# Reshaping a nanobody against elongation factor 1-beta

The surface this nanobody covers is a strand-rich face of elongation factor 1-beta from *Candidatus* Aenigmatarchaeota archaeon, edged by loops. All structures and changes in binding described here come from computation; none has been measured.

Target sequence: MGQATVIVTYKITPEGLEVDIEKLKKALQKFKPQKLEIEPIAFGLNAIKMVKVLPEIEGEADKLAAEIEKLPGVQTVDIIEMTRGL

Starting nanobody sequence: QVQLVESGGGSVQAGGSLRLSCAASGNVENILGIGWFRQAPGKEREGVAALFIRSDSPYYADSVKGRFTVSLDNAKNTVYLQMNSLKPEDTALYYCAAVVRFGGSRRPALGVIEYWGQGTQVTVSA

The predicted pose of the binder on its target:
């Protein structure tokens, strides 16, 4: 019986316009996400949606959010969707 | 919820100045930025200027750069739009808007909701 998984969608909001959104997108690749999309918010500010498949283990999604928050220029990381995988 | 109240609109001759205020209340801790839109009759709403809470880089539309300045009074949770060298083309209804972390009570939503007041009219005569 395999490991149960969840599909987590994160919304990553930069601190402001000075943050290079393409550089932040590249930095997120180290987490090996299934998908990264740049999405406009308002006033020239963009966010990144990151889709990541994780083990269905309590706290795993929040641990990844905390790691993403450590990246330079990240203001907030929010889980906007979680669905059961596999 | 965030509530925004605009004030400071009025009539002025071209070349004049006005200062708009946007006072924020409610769940202000979730505000990531506050800015201004405007809408002239028969035109689409356009972004004018904005501040982001953790940034030194305000947004300005090209049409207002060098003439308009946004600033924040943290003690009053109020954003100001100083409008100098006003032109007839600046005539519009000006709306304050907030970029927020979470939208309403639905956490899985996009988490960014723009809240608006009824606007404050700016009229610039030639």
């Amino acid at each position: 019986m395999g490991q149960a998984t969840v599909i987590v969608t994160y919304k990553i909001t930069p601190e402001g316009l000075e943050v290079d959104i393409e550089k932040l997108k590249k930095a997120l690749q180290k987490f090996k996400p299934q998908k990264l999309e740049i999405e406009p918010i308002a006033f020239g500010l963009n966010a990144i949606k990151m889709v990541k498949v994780l083990p269905e283990i309590e706290g795993e999604a929040d641990k990844l959010a905390a790691e993403i928050e450590k990246l330079p220029g990240v203001q907030t990381v929010d889980i906007i969707e979680m669905t059961r995988g596999l | 919820q965030v509530q925004l109240v605009e004030s400071g609109g009025g009539s002025v001759q071209a070349g004049g100045s006005l200062r708009l205020s946007c006072a924020a209340s409610g769940n202000v801790e979730n505000i990531l930025g506050i800015g201004w839109f405007r809408q002239a009759p028969g035109k689409e709403r356009e972004g004018v200027a904005a501040l982001f809470i953790r940034s030194d880089s305000p947004y300005y539309a090209d049409s207002v750069k060098g003439r308009f300045t946004v600033s924040l009074d943290n003690a009053k949770n109020t954003v100001y739009l100083q409008m100098n060298s006003l032109k007839p083309e600046d005539t519009a209804l000006y709306y304050c808007a907030a970029v927020v972390r979470f939208g309403g009570s639905r956490r899985p939503a996009l988490g960014v909701i723009e809240y608006w007041g009824q606007g404050t009219q700016v009229t610039v005569s030639a």

Residues are numbered sequentially along each chain. The target offers a greasy patch around Leu17, Ile41, Phe43 and Leu45, with charged residues around it, among them Glu15, Glu18 and Asp78. The binder's Phe52 and Tyr59, both in CDR2, cover the greasy patch. Its Arg54 pairs with target Glu15, and Arg101 in CDR3 pairs with target Asp78. Each variant below is built on the best design so far and compared with it.

## 1. Asp56, Ser57 and Gly111

The replacements are aspartate 56 to leucine and serine 57 to glycine in CDR2, and glycine 111 to tyrosine in CDR3. Predicted binding is much weaker, so the starting design stays the reference. Ser57 had rested against target Glu18, while Asp56 and Gly111 made only slight contact. The variant has no reliable modelled placement, so its new contacts can't be read. Glycine's missing side chain may cost the contact at Glu18, but the three effects can't be separated.

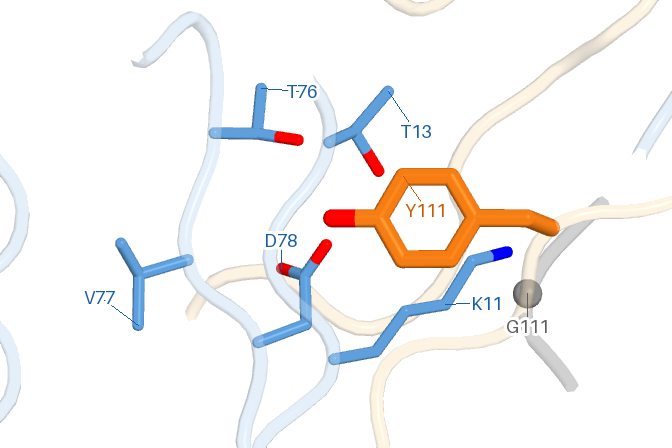
Glycine 111 to tyrosine, laid onto the earlier design's pose near target Lys11, Thr13, Thr76, Val77 and Asp78; old side chain gray, new one orange, target residues blue. Only one of the repeated predictions is pictured each time, with dashes for its possible hydrogen bonds; the text follows the consensus of the predictions, so the two can differ.

## 2. Pro58 and Pro108

Here proline 58 to leucine, in CDR2, is joined by proline 108 to isoleucine, in CDR3. The variant is a much poorer predicted binder, and the starting design is kept. Pro58 had only grazed target Leu17, whereas Pro108 sat against target Ile80. Both replacements stay nonpolar, so polarity gives no explanation, and the model's placement is too uncertain to supply one.

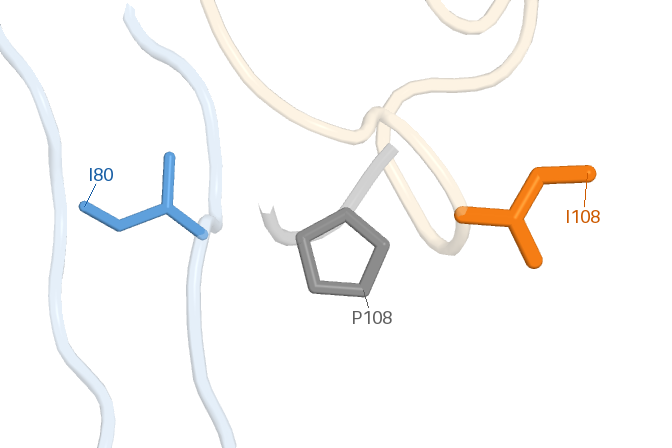
Proline 108 to isoleucine, laid onto the earlier design's pose beside target Ile80.

## 3. Tyr59 and Val112

This variant carries tyrosine 59 to arginine in CDR2 and valine 112 to phenylalanine in CDR3. By the model it is far less likely to bind, and it is set aside. Tyr59 had covered target Leu17 and Phe43, and Val112 had touched target Ile41. No trustworthy pose shows what replaces those contacts. A likely factor is that arginine puts a charge where an aromatic ring had met greasy residues, though the change at 112 may share the blame.

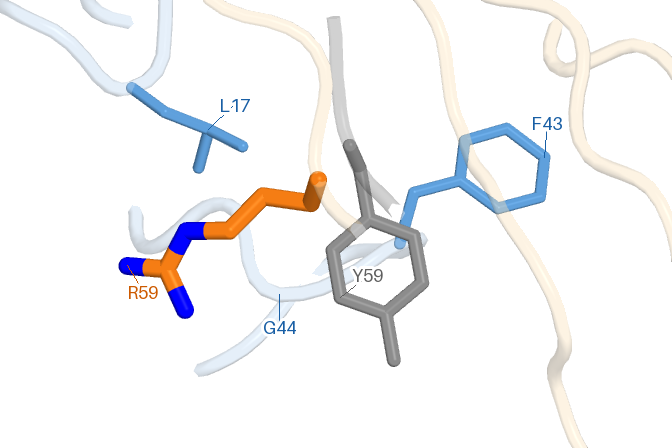
Tyrosine 59 to arginine, with target Leu17, Phe43 and Gly44.

## 4. Arg54 and Ala109

Arginine 54 to lysine, in CDR2, is paired with alanine 109 to threonine, in CDR3. Predicted binding is essentially unchanged, and the starting design remains the best so far. Lys54 still lies against target Glu15 and Gln75, but the modelled salt bridge to Glu15 is gone. Meanwhile, the backbone of Thr109 gains a hydrogen bond to target Lys11, and neighboring Leu110 touches Lys11 and Glu39. These gains may offset the lost bridge.

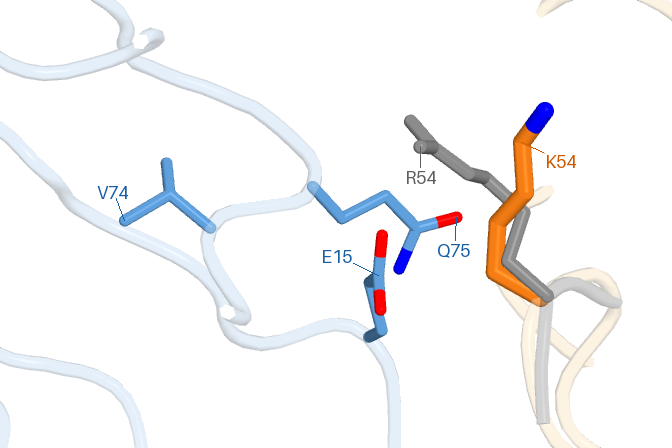
Arginine 54 to lysine, with target Glu15, Val74 and Gln75.

## 5. Leu32 and Pro108

The next pair is leucine 32 to isoleucine in CDR1 and proline 108 to valine in CDR3. The modelled interaction gets weaker, and neither replacement is carried forward. Leu32 had rested on target Thr13 and Gln75, and Pro108 on target Ile80. Both new side chains are nonpolar, like the old ones. With no dependable pose, the contacts can't say which change does the harm.

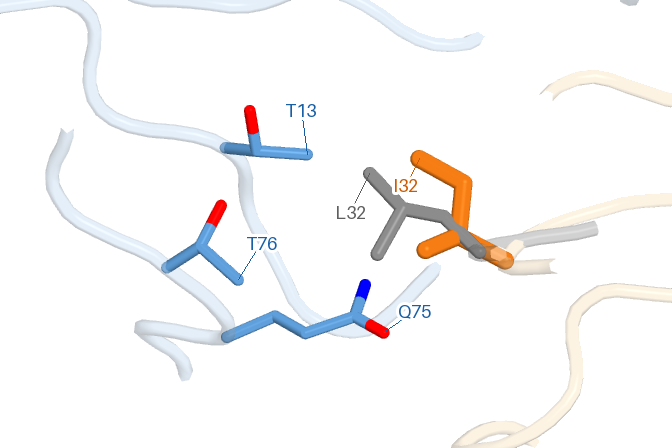
Leucine 32 to isoleucine, with target Thr13, Gln75 and Thr76.

## 6. Arg54, Val99 and Pro108

Three replacements come together: arginine 54 to lysine in CDR2, with valine 99 to isoleucine and proline 108 to isoleucine in CDR3. Predicted binding barely moves, and the starting design is retained. Lys54 again keeps its contacts with target Glu15 and Gln75 without the salt bridge. Ile99 reaches target Ile41 and Ala42 as well as Phe43, while Ile108 loses the steady contact Pro108 had with Ile80. The larger side chain at 99 may compensate for losses elsewhere.

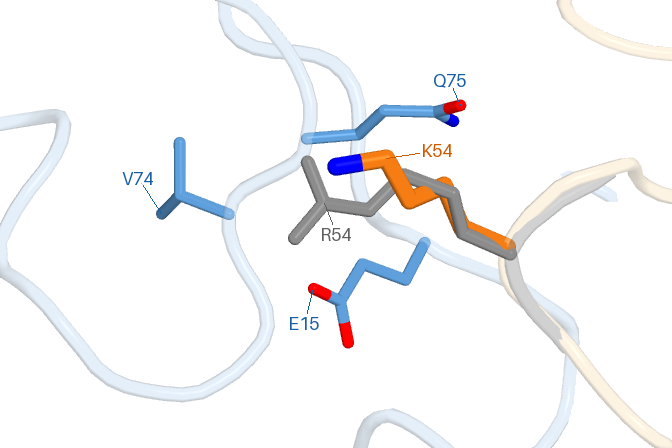
Arginine 54 to lysine, with target Glu15, Val74 and Gln75.

## 7. Asp56 and Leu110

Aspartate 56 to glycine, in CDR2, is combined with leucine 110 to proline, in CDR3. Predicted binding is sharply reduced, and the starting design is kept. Asp56 had little contact, just brushing target Glu18, but the backbone of Leu110 had hydrogen-bonded to target Lys11. The variant's pose is too unsure to show whether that bond survives, so the cause stays open.

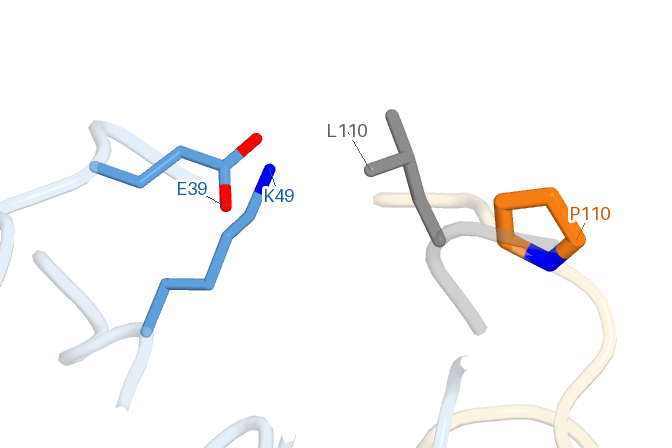
Leucine 110 to proline, with target Glu39 and Lys49.

## 8. Leu32 and Glu114

This variant has leucine 32 to isoleucine in CDR1 and glutamate 114 to leucine in CDR3. It is a far better predicted binder and becomes the best design so far. Ile32 keeps target Gln75 but gives up Thr13. Glu114 had no steady partner, whereas Leu114 rests on target Ala42, a nonpolar match that may help. Elsewhere in CDR3, Arg107 forms a salt bridge with target Asp62 and touches Ile79, and the backbone of Ala109 bonds to that of Ile79. The two replacements were not tested apart.

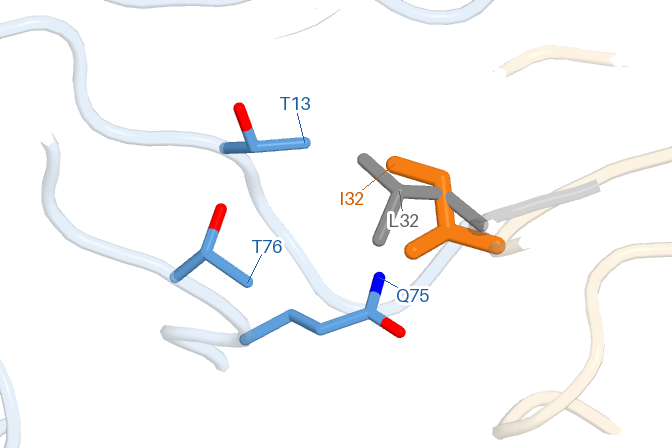
Leucine 32 to isoleucine, with target Thr13, Gln75 and Thr76.

## 9. Arg54, Ala109 and Ile113

Onto that design go arginine 54 to lysine in CDR2, with alanine 109 to threonine and isoleucine 113 to glutamine in CDR3. Predicted binding is stronger, and all three are carried forward. Lys54 keeps target Glu15 and Gln75 but again loses the salt bridge. Thr109 preserves the backbone bond to target Ile79, and residue 113 has no steady target contact before or after. The contacts therefore don't explain the gain.

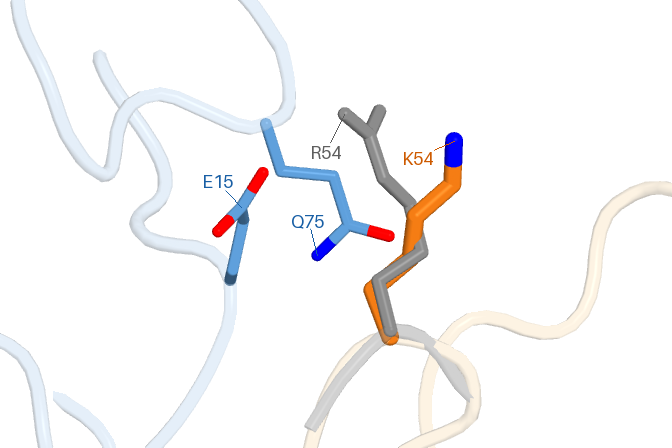
Arginine 54 to lysine, with target Glu15 and Gln75.

## 10. Ala50 and Thr109

Alanine 50 to arginine, in CDR2, is tried with threonine 109 to phenylalanine, in CDR3. The modelled interaction gets much weaker, and the previous design stands. Ala50 had nestled against target Phe43, while the backbone of Thr109 was bonded to that of Ile79. No firm pose emerges for the variant. A long, charged side chain probably suits the spot beside Phe43 poorly, but bulky Phe109 could matter just as much.

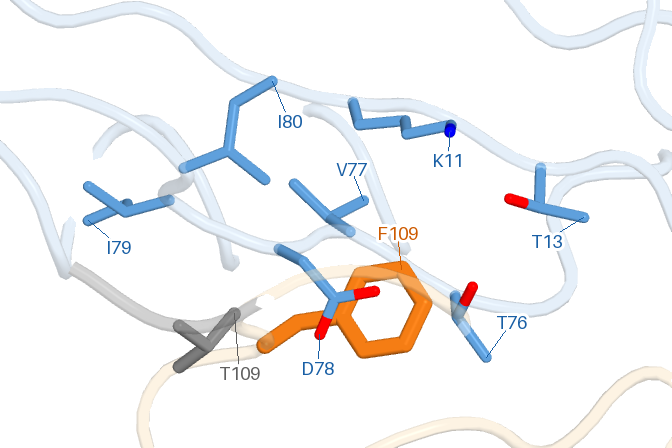
Threonine 109 to phenylalanine, laid onto the earlier design's pose near target Lys11, Thr13, Thr76, Val77, Asp78, Ile79 and Ile80.

## 11. Arg101 and Leu114

Both replacements lie in CDR3: arginine 101 to tyrosine and leucine 114 to tyrosine. By the model, this variant is far less likely to bind, and it is dropped. Arg101 had touched target Thr76, paired with Asp78 and hydrogen-bonded to the backbone of Val77; Leu114 had covered target Ala42. The new contacts can't be placed with confidence. Losing the positive charge opposite Asp78 is one plausible cost, not separable from the change at 114.

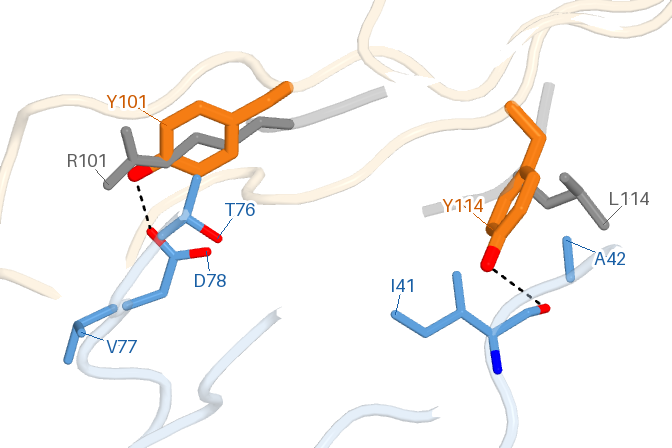
Arginine 101 to tyrosine and leucine 114 to tyrosine, with target Ile41, Ala42, Thr76, Val77 and Asp78.

## 12. Ser57, Pro108 and Leu110

Serine 57 to threonine, in CDR2, joins proline 108 to isoleucine and leucine 110 to arginine, in CDR3. Predicted binding is about the same, so the best design so far doesn't change. Thr57 settles on target Leu17, and Ile108 trades Glu81 for Met82 while keeping Ile80. Arg110 only grazes Ile80, as Leu110 did. Phe52 gains target Gly16, but the backbone bond from Val112 to Lys11 disappears. Small gains and losses may simply cancel.

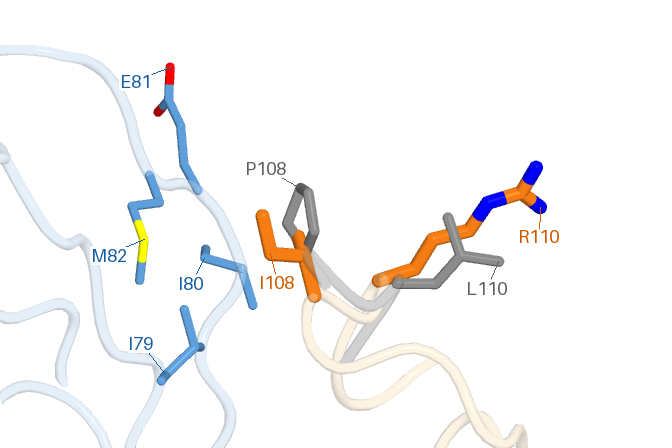
Proline 108 to isoleucine and leucine 110 to arginine, with target Ile79, Ile80, Glu81 and Met82.

## 13. Ser55 and Thr109

The pair here is serine 55 to tyrosine in CDR2 and threonine 109 to isoleucine in CDR3. It is a much poorer predicted binder, and neither change is kept. Ser55 had hydrogen-bonded to target Glu18, and the backbone of Thr109 to that of Ile79. The model offers no clear view of either contact in the variant. Tyrosine's bulk may not fit where small serine met Glu18, though Ile109 remains a possible culprit.

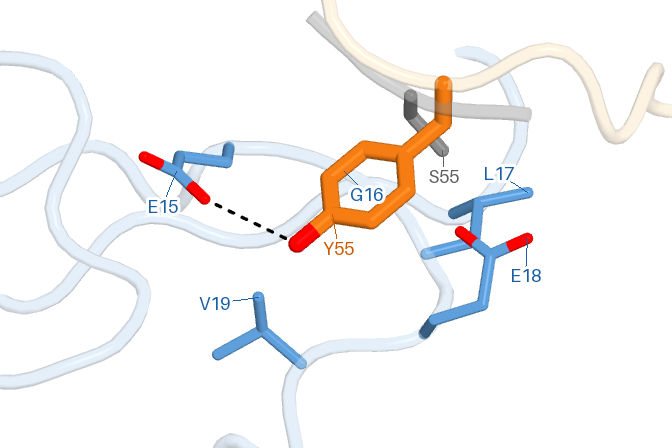
Serine 55 to tyrosine, with target Glu15, Gly16, Leu17, Glu18 and Val19.

## 14. Val99 and Val112

Two CDR3 valines change: valine 99 to leucine and valine 112 to tyrosine. Predicted binding is much weaker, and both valines stay. This time the pose is readable. Leu99 keeps target Ile41 but loses Phe43. Tyr112 touches Lys11 and Thr13 and hydrogen-bonds to Thr13, yet gives up Ile41 and the backbone bond to Lys11. In the framework, Phe37 also loses target Ala42. Reduced nonpolar contact may outweigh the new hydrogen bond.

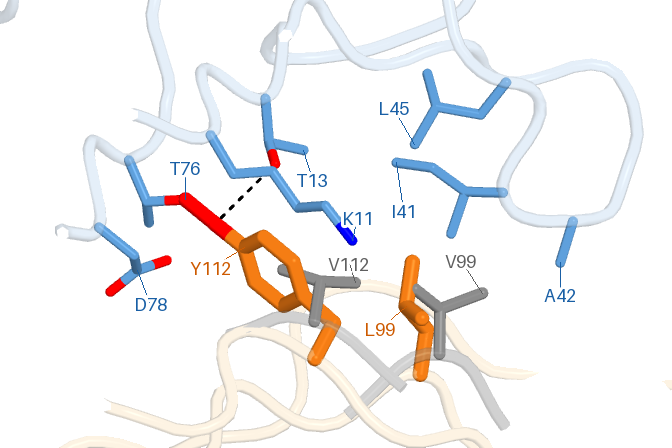
Valine 112 to tyrosine and valine 99 to leucine, with target Lys11, Thr13, Ile41, Ala42, Leu45, Thr76 and Asp78.

## 15. Phe52 and Thr109

Phenylalanine 52 to leucine, in CDR2, accompanies threonine 109 to alanine, in CDR3. The predicted interaction weakens greatly, and the variant is not adopted. Leu52 still meets target Leu17 and Leu45 but no longer Phe43. Ala109 keeps the backbone bond to Ile79. Contacts from Ile32 to Gln75 and from Pro108 to Glu81 also vanish. The smaller, non-aromatic side chain at 52 probably covers the greasy patch less well.

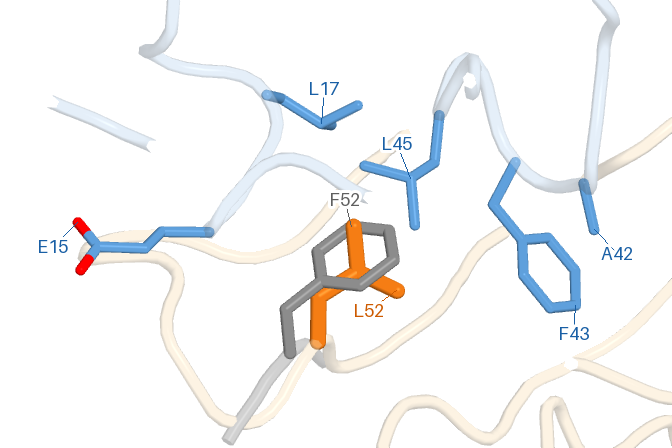
Phenylalanine 52 to leucine, with target Glu15, Leu17, Ala42, Phe43 and Leu45.

## 16. Leu110 and Val112

Two prolines enter CDR3 together: leucine 110 to proline and valine 112 to proline. Predicted binding is improved, and this becomes the best design so far. Pro110 merely skims target Asp78 and Ile80. Pro112 keeps Thr13 but loses Ile41 and the backbone bond to Lys11, while Arg101 loses its salt bridge with Asp78. Phe52 does gain Gly16, but the contacts alone don't account for the improvement. Proline's rigidity might steady the loop.

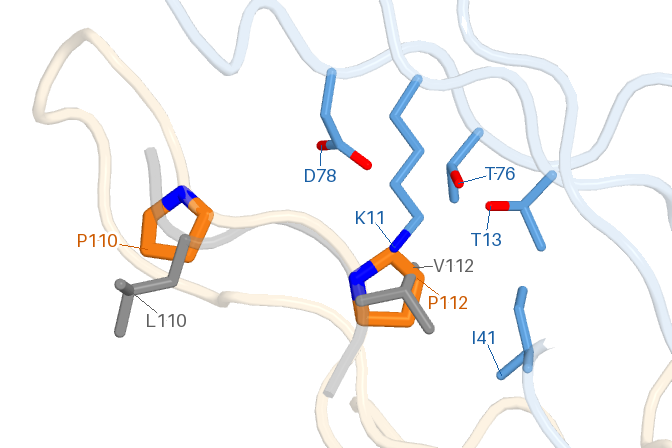
Valine 112 to proline and leucine 110 to proline, with target Lys11, Thr13, Ile41, Thr76 and Asp78.

## The final design

The double-proline variant is the best overall, with much stronger predicted binding than the starting design.

Final nanobody sequence: QVQLVESGGGSVQAGGSLRLSCAASGNVENIIGIGWFRQAPGKEREGVAALFIKSDSPYYADSVKGRFTVSLDNAKNTVYLQMNSLKPEDTALYYCAAVVRFGGSRRPTPGPQLYWGQGTQVTVSA

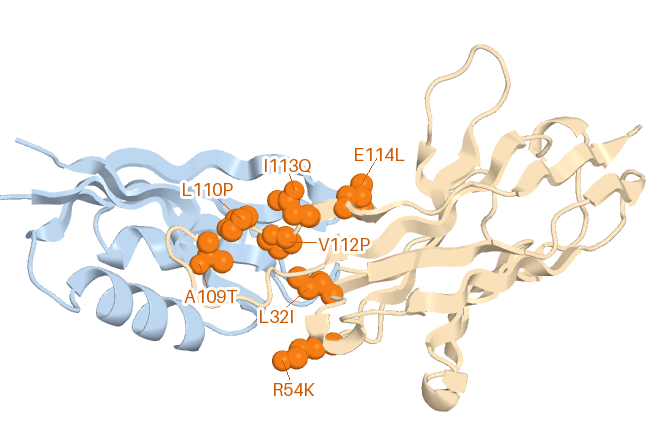
The whole final complex, target pale blue and binder pale orange, with side chains that differ from the start shown as orange spheres.

## What this target wants from a binder

The predictions favor a nonpolar, partly aromatic CDR2 over target Leu17, Phe43 and Leu45. Phenylalanine at 52, tyrosine at 59 and small alanine at 50 fill that role. Leucine at 52 and arginine at 59 or 50 each appear in much weaker variants, always with a second change. Beside this patch, small serine at 55 suits Glu18, and lysine at 54 serves as well as arginine even without the modelled salt bridge.

In CDR3, a nonpolar leucine at 114 is favored near Ala42, though its gain arrived with isoleucine 32. Arg107 can pair with Asp62. Arg101 is worth keeping near Thr76, but its bridge to Asp78 seems dispensable, since the final design lacks it. Threonine at 109 is the safe choice: phenylalanine, isoleucine and alanine all occur in much weaker variants, none tested alone.

Some positions depend on their surroundings. Proline at 110 accompanies a large loss in one background and a gain in another, where proline 112 is also present. Isoleucine at 108 is tolerated in two combinations but not in a third. The predictions advise against charge or excess bulk in the greasy patch, and against judging a replacement by its contact list alone.